Designing a minibinder against a Proteus fimbrial operon regulator

The target was the fimbrial operon regulator from Proteus: MNIDKNRGSDSLLLRKNIGNFIRESRIRKSLTGAQLGELLDVSQQQISRYENGITSINIETLDMILKLLDADWSEFYRKVLVVDIIKHKLKNSDSFPFYLRV

The starting minibinder was: SILEELDKSPYSDDALIAVLENFADAVEEFEKSKTARDMEKTYKDMKEIEKIIERWAKNYPDDEDLQIVYRLHRAMLKRFKKKYEEVKLEEELQ

Backbone model:
């Protein structure tokens, strides 16, 4: 399933958030994009496309990436999906949360 | 239980966040599980949460965040069901 095909402009933001998570996790493991590509059997250019949100990632590929980077699905879920929803809801709120106003 | 309370709750920003955090907790527990029995317990929780999300997604088709959440949860459940069934089969063959 392609996560971004059935969405408008917000699917681009999700792809970017997924990509950022992959990049940050890779850096935490002290791996280069070339090294991650070697482990995943894809080019460095493909890693760059994932990390920059240029191409979508299917769920099976994402599972493999998370395993290689010692990131689990709960961490991914909290950092990517929960954060994205909170940010979107704050943009649509009639008032800023108090911690952003003080 | 917290899932029963969430199932009765009307859709709201707070309810969605609570559902997402409970799903994250269930995923964490599933990932820690070493037996099919423990995986089954947390998988059932994840399925209950997905049913809540599905109901909301059907009732609010114009909420793009909710549609994204629903589709992602369906994909994740499919992956975890496959994992659970693999562990269960391995245990039965031993």

All structures and binding outcomes here are predictions drawn from modelled complexes, not measurements.

In the first trial, the F23Y variant, modelled in complex with the target, was seemingly no different as a binder. The binder's F23, in helix 2, lay against the target's Y77, and tyrosine did the same. The shared aromatic ring presumably preserved the contact, while the hydroxyl found no partner on the target. The starting design remained the parent sequence.

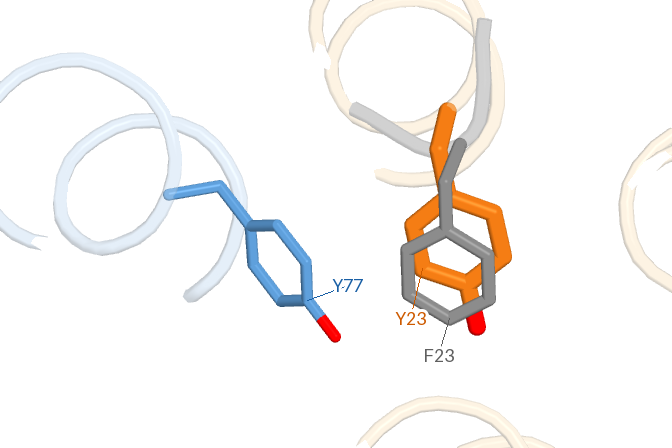
F23Y beside the target's Y77, with the old side chain in gray, the new one in orange and target residues in blue. In every panel, a dashed line is a polar contact in that particular model; the description keeps to bonds found in a majority of the models.

The L20Q variant was predicted to bind about as strongly as the parent sequence. Leucine at this helix 2 position rested on the target's I85, whereas glutamine leaned on the target's Y77. A polar side chain of similar reach thus seemed tolerable, although the change was not kept.

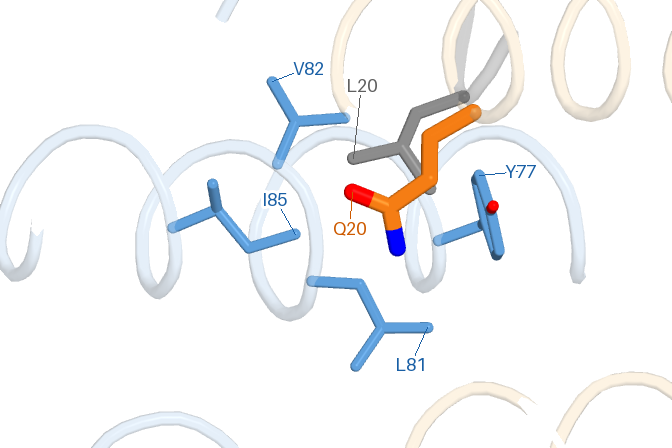
L20Q with the target's Y77, L81, V82 and I85.

In silico, K83H greatly raised the predicted affinity for the target, and this variant became the parent sequence. Neither lysine nor histidine at this helix 4 position held a consistent contact with the target in these models, so the contacts did not explain the gain.

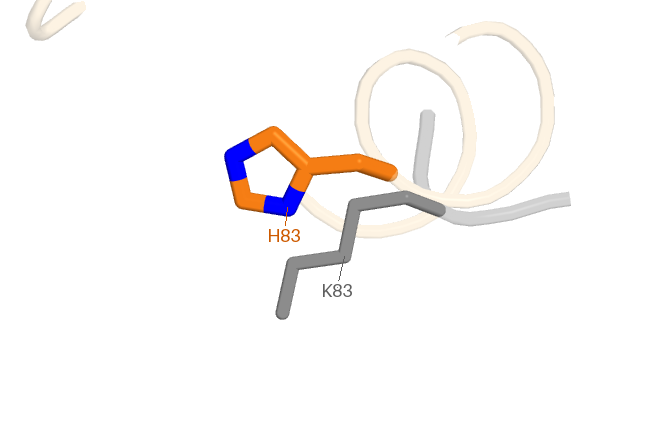
K83H, with no target residue near enough to be drawn.

Given V69I, the binder was expected to bind the target worse, and the change was dropped. Valine in helix 4 touched the target's L81, while isoleucine touched I85 instead. The binder's nearby D65 also lost its contact with the target's I85 and its salt bridge to K89. The extra methyl group may have disturbed an already close fit.

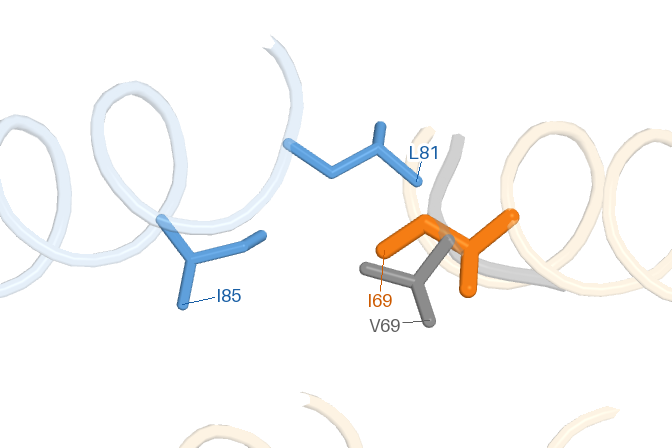
V69I with the target's L81 and I85.

The A24G variant, modelled with the target, was seemingly a weaker binder and was not adopted. Alanine in helix 2 nestled against the target's Y77 and R78. Glycine gave up that packing and made a backbone hydrogen bond to R78, while the backbone of the binder's L20 bonded to the target's Y77. Elsewhere, the binder's D65 and V69 lost their holds on the target's K89 and L81, respectively. In this sequence, the new bonds apparently did not repay the losses.

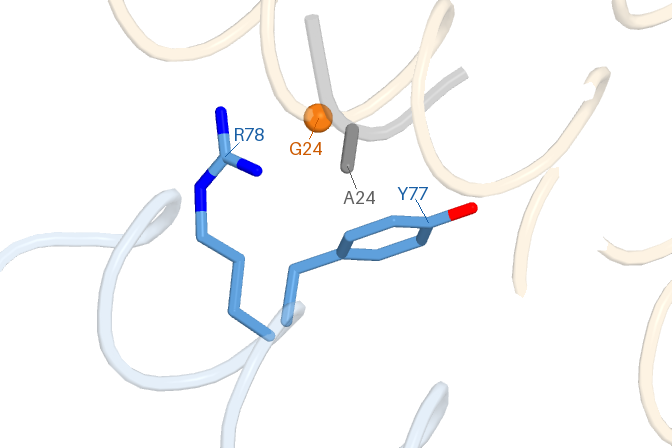
A24G with the target's Y77 and R78.

The L20V variant was predicted to bind far less strongly, so leucine stayed. Valine met the target's Y77 and V82 instead of I85. Neighbouring contacts rearranged too, with the binder's I17 leaving the target's I86 and the binder's A24 leaving the target's Y77. Since glutamine had been tolerated, hydrophobicity alone could not account for this position. Valine is shorter than both leucine and glutamine, and its branching next to the backbone suits helices less well; either might have mattered.

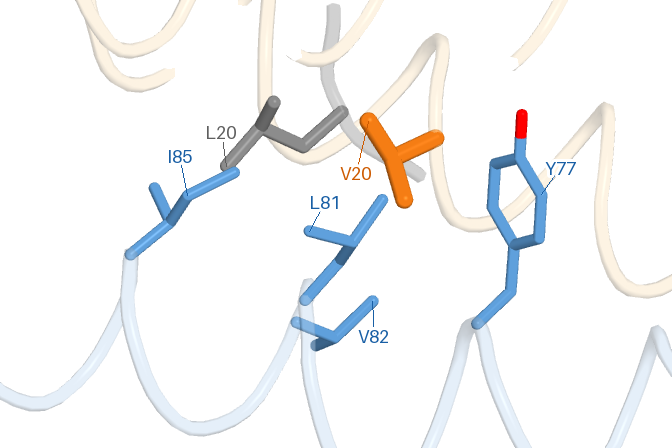
L20V with the target's Y77, L81, V82 and I85.

In silico, D25W/R71N lowered the computed affinity sharply, and both changes were discarded. The binder's D25, in helix 2, had formed a salt bridge with the target's R78, which tryptophan merely brushed. The binder's R71, in helix 4, had grazed the target's D4, and asparagine made no lasting contact. The binder also settled differently on the target. Losing the salt bridge was a plausible cause, but the paired changes could not be judged separately.

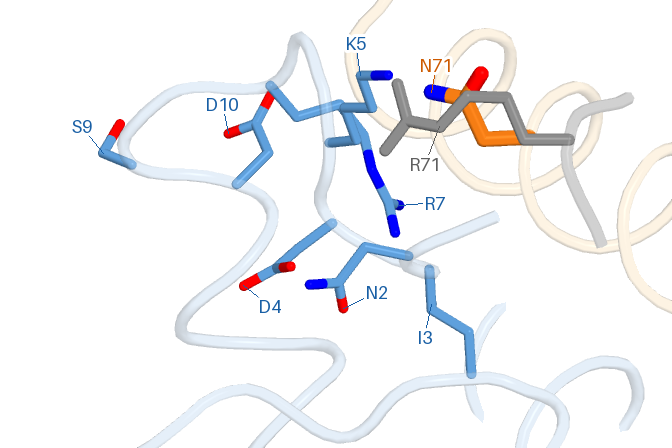
R71N near the target's N-terminal residues, including D4, R7 and D10.

With E64N/M76I, both in helix 4, the binder was expected to bind worse, and the parent sequence stood. The binder's position 64 had only glancing contact with the target's D10 before and after. At position 76, isoleucine still touched the target's W73 and Y77, as methionine had. However, the binder's D65 lost its salt bridge to the target's K89, and the binder's V69 left the target's L81. Isoleucine's branching near the backbone may have altered how the helix sat, though E64N could also have contributed.

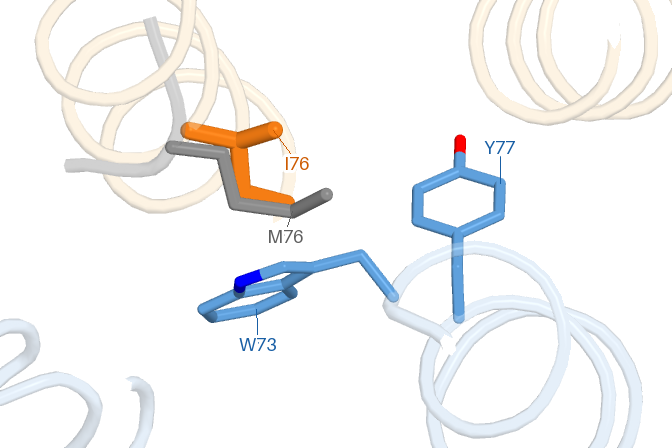
M76I with the target's W73 and Y77.

The modelled V27M variant was seemingly a stronger binder and became the parent sequence, now carrying V27M/K83H. Valine in helix 2 touched the target's W73 and S74, and methionine kept both while extending to Y77. Its long, flexible, sulfur-containing side chain probably fitted these aromatic rings better. The binder also repositioned, bringing its Y11 and L16 onto the target's K89 as its D65 let go of that lysine.

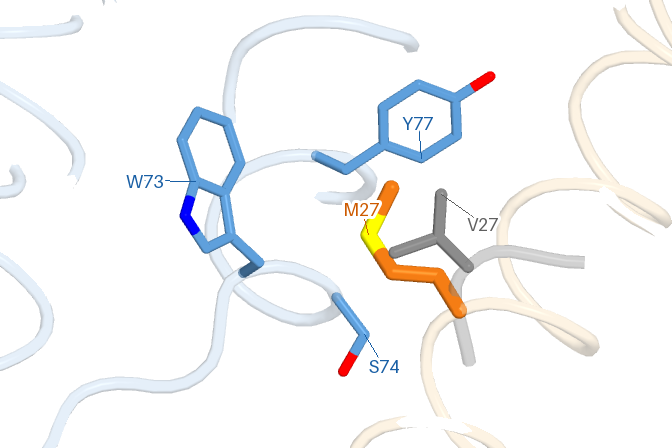
V27M with the target's W73, S74 and Y77.

The A24G/R79I variant was predicted to bind more strongly, and both changes joined the parent sequence. The binder's G24 again traded packing for a backbone hydrogen bond to the target's R78, and the backbone of the binder's L20 again bonded to the target's Y77. In helix 4, R79 gave up its salt bridge to the target's D63, while isoleucine fitted against the target's I59, E60, D63 and W73. Covering this partly hydrophobic patch may have been worth more than an exposed charge pair. A24G alone had been unfavorable, which hinted at R79I as the source of the gain. That trial preceded V27M, however, and R79I was never tried alone, so the credit belonged to the pair.

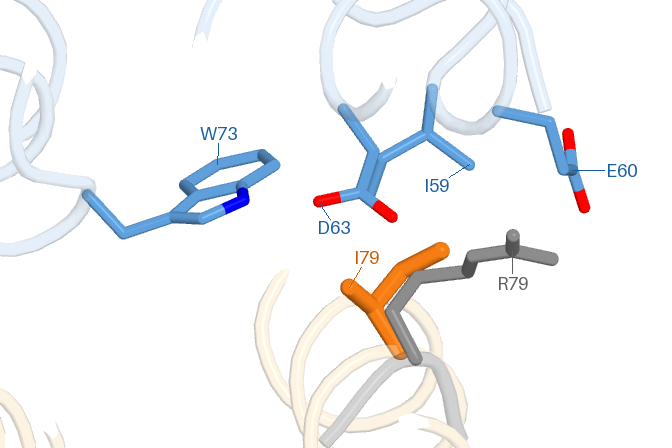
R79I with the target's I59, E60, D63 and W73.

In silico, L16Y/E31D left the predicted affinity about where it was, and neither helix 2 change was kept. The binder's L16 touched the target's K89, and tyrosine added I85. The binder's E31 lay along the target's D72, W73 and S74, hydrogen bonding to the backbone of W73 and to both backbone and side chain of S74. The shorter aspartate retained the bonds to S74 and still sat near the like charge of D72. Gains and losses may have cancelled, or both may have been small.

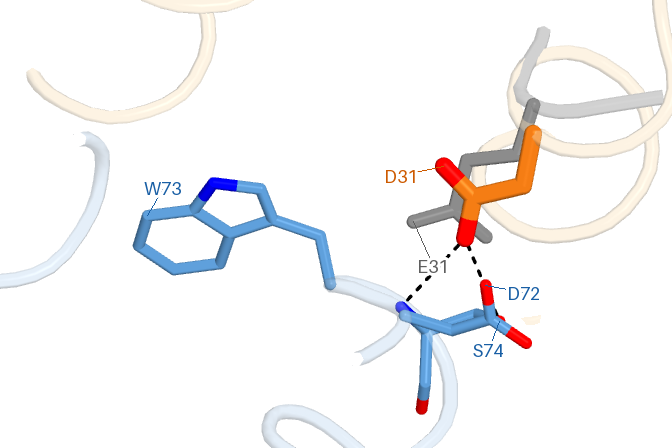
E31D with the target's D72, W73 and S74.

Given E21I, the binder was expected to bind the target no differently. Neither glutamate nor isoleucine at this helix 2 position engaged the target consistently, which probably explained why swapping a charge for a hydrophobic group mattered so little. The parent sequence kept E21.

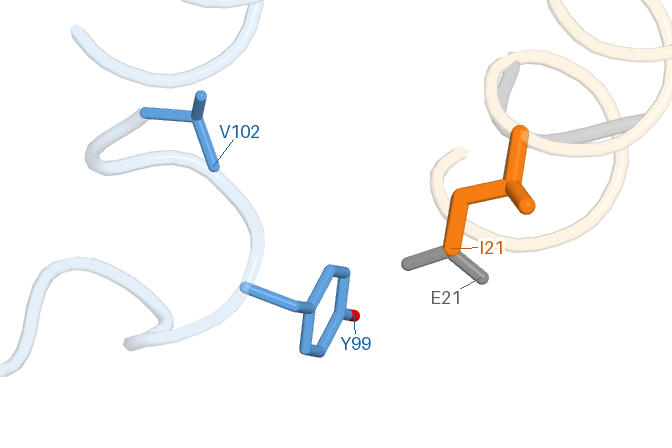
E21I with the target's Y99 and V102.

The F23L/M27K variant, modelled in complex, was seemingly a far weaker binder and was set aside. The binder's L23 still touched the target's Y77, though without an aromatic ring. Its K27 kept the target's W73 but lost the contacts methionine had made with S74 and Y77. Putting a charge into this aromatic patch while shrinking a neighbour probably spoiled the packing, but the share of each change was unknown.

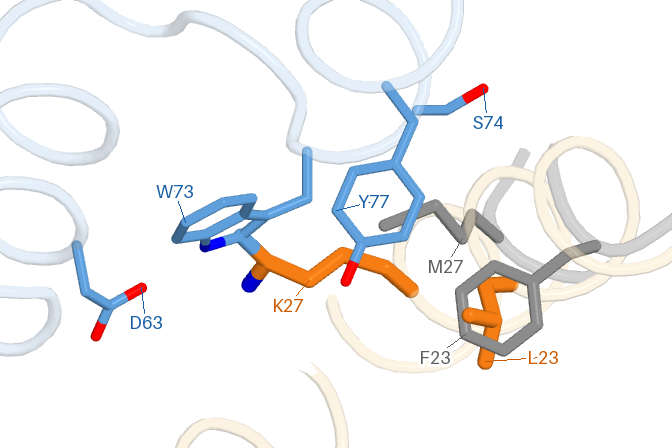
F23L/M27K with the target's D63, W73, S74 and Y77.

The E21D/F23A variant was predicted to bind less strongly and was not retained. The binder's D21 only skimmed the target's R78, where glutamate had made no regular contact. Its A23 still reached the target's Y77, but a methyl group offers much less surface than a ring. The binder's M27 also lost the target's W73, and the backbone bond from the binder's L20 to the target's Y77 disappeared. These losses suggested that the phenylalanine supported the surrounding fit, although this pair alone could not establish it.

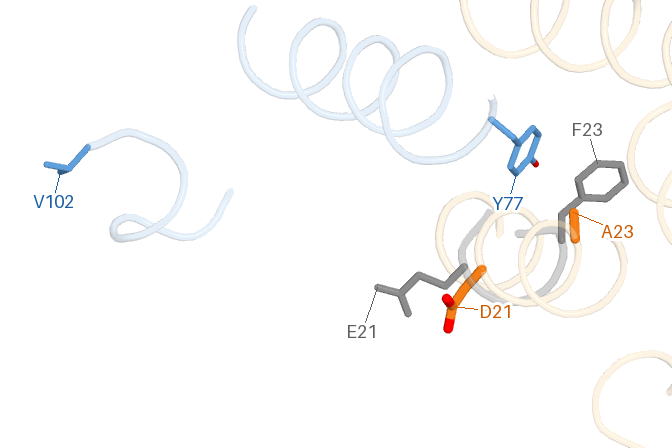
E21D/F23A with the target's Y77 and V102.

In silico, H73F/E86Y did not appreciably alter the computed affinity, and the parent sequence was unchanged. Both positions lay in helix 4. The binder's H73 both touched and hydrogen bonded to the target's Y77, and phenylalanine kept only the packing. The binder's E86 had a salt bridge to the target's K67, while tyrosine found no stable partner. Those polar contacts were either dispensable or offset by new ones, such as hydrogen bonds from the binder's R71 and I68 backbone to the target's N6.

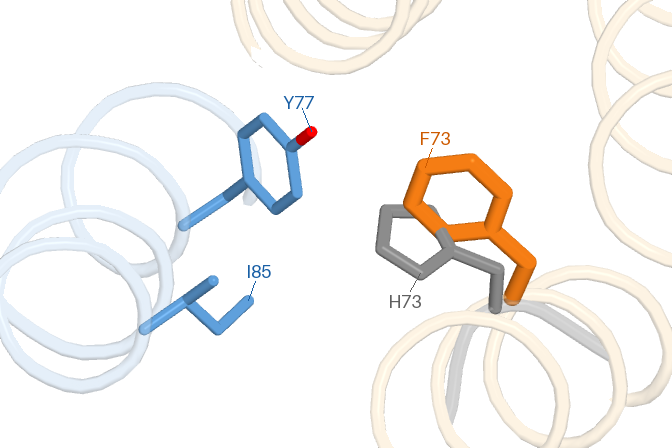
H73F with the target's Y77 and I85.

With M76F, the binder was expected to bind about as well as before, so methionine stayed. Methionine lay among the target's W73, Y77 and L81, and phenylalanine kept these while adding I59. The site evidently had room for a ring, but the added contact brought no predicted benefit.

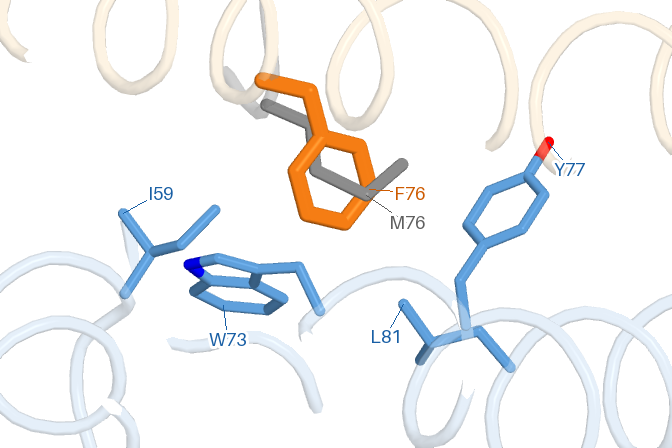
M76F with the target's I59, W73, Y77 and L81.

The modelled E21D variant was seemingly no different as a binder and was not carried forward. Neither acid stayed in contact with the target, matching the indifference seen with E21I. Because E21D alone was neutral in the same parent sequence, the earlier predicted loss with E21D/F23A most likely came from F23A.

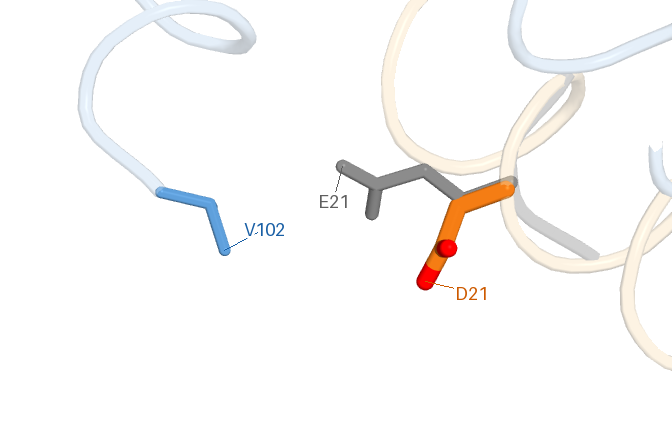
E21D with the target's V102.

The I79Y variant was predicted to bind far less strongly, and isoleucine was retained. Tyrosine still touched the target's I59, E60 and D63, and even hydrogen bonded to D63. However, it lost the target's W73, as did the binder's M76. The bulky ring may have prevented helix 4 from settling against that tryptophan. Like arginine before it, tyrosine offered D63 a polar partner, yet the predictions preferred the design with a compact hydrophobic residue here.

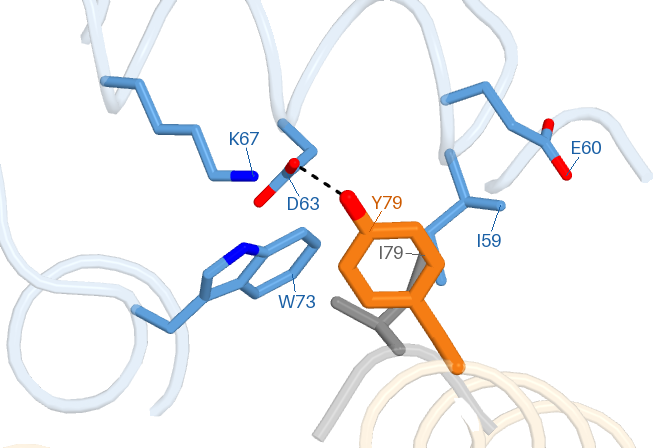
I79Y with the target's I59, E60, D63, K67 and W73.

The best design overall carried A24G/V27M/R79I/K83H and was predicted to bind far better than the starting design, with a confidently modelled interface. Its sequence was: SILEELDKSPYSDDALIAVLENFGDAMEEFEKSKTARDMEKTYKDMKEIEKIIERWAKNYPDDEDLQIVYRLHRAMLKIFKKHYEEVKLEEELQ

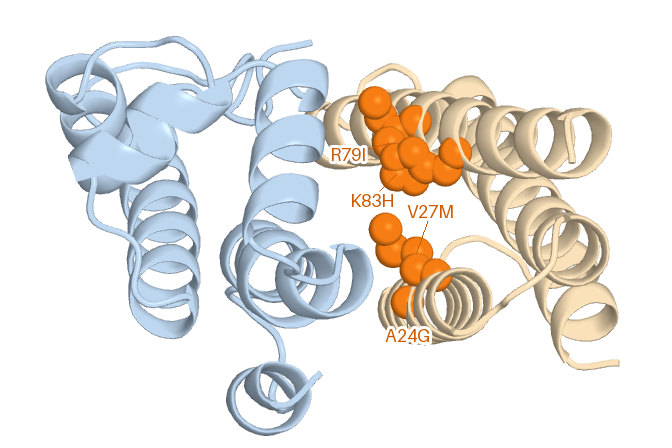
The whole final complex, with the target in pale blue, the binder in pale orange and side chains that differ from the start as orange spheres.

The predictions favored a binder that enclosed the target's W73 and Y77 between helices 2 and 4. On the binder, this meant an aromatic ring at 23, methionine at 27, methionine or phenylalanine at 76 and a compact isoleucine at 79, supported by H73 and F80. Along the target's L81, V82 and I85, they favored leucine or the similarly long glutamine at binder position 20, and valine at 69.

Polar contacts bordered this core. The binder's D25 and E28 paired with the target's R78, its E31 bonded to the target's W73 and S74, and its Y11 and D63 held the target's K89. Histidine was strongly favored at binder position 83; it hydrogen bonded to the target's D63 in the final model, although that bond was absent when the gain first appeared. Glycine at 24 was favored only alongside M27 and I79, and position 21 tolerated both substitutions tried.

The predictions argued against valine at binder position 20, alanine at 23, isoleucine at 69 and tyrosine at 79, and against the pairs D25W/R71N, E64N/M76I and F23L/M27K. In general, they favored a close fit around the target's aromatic rings over an added hydrogen bond that came at the expense of that fit.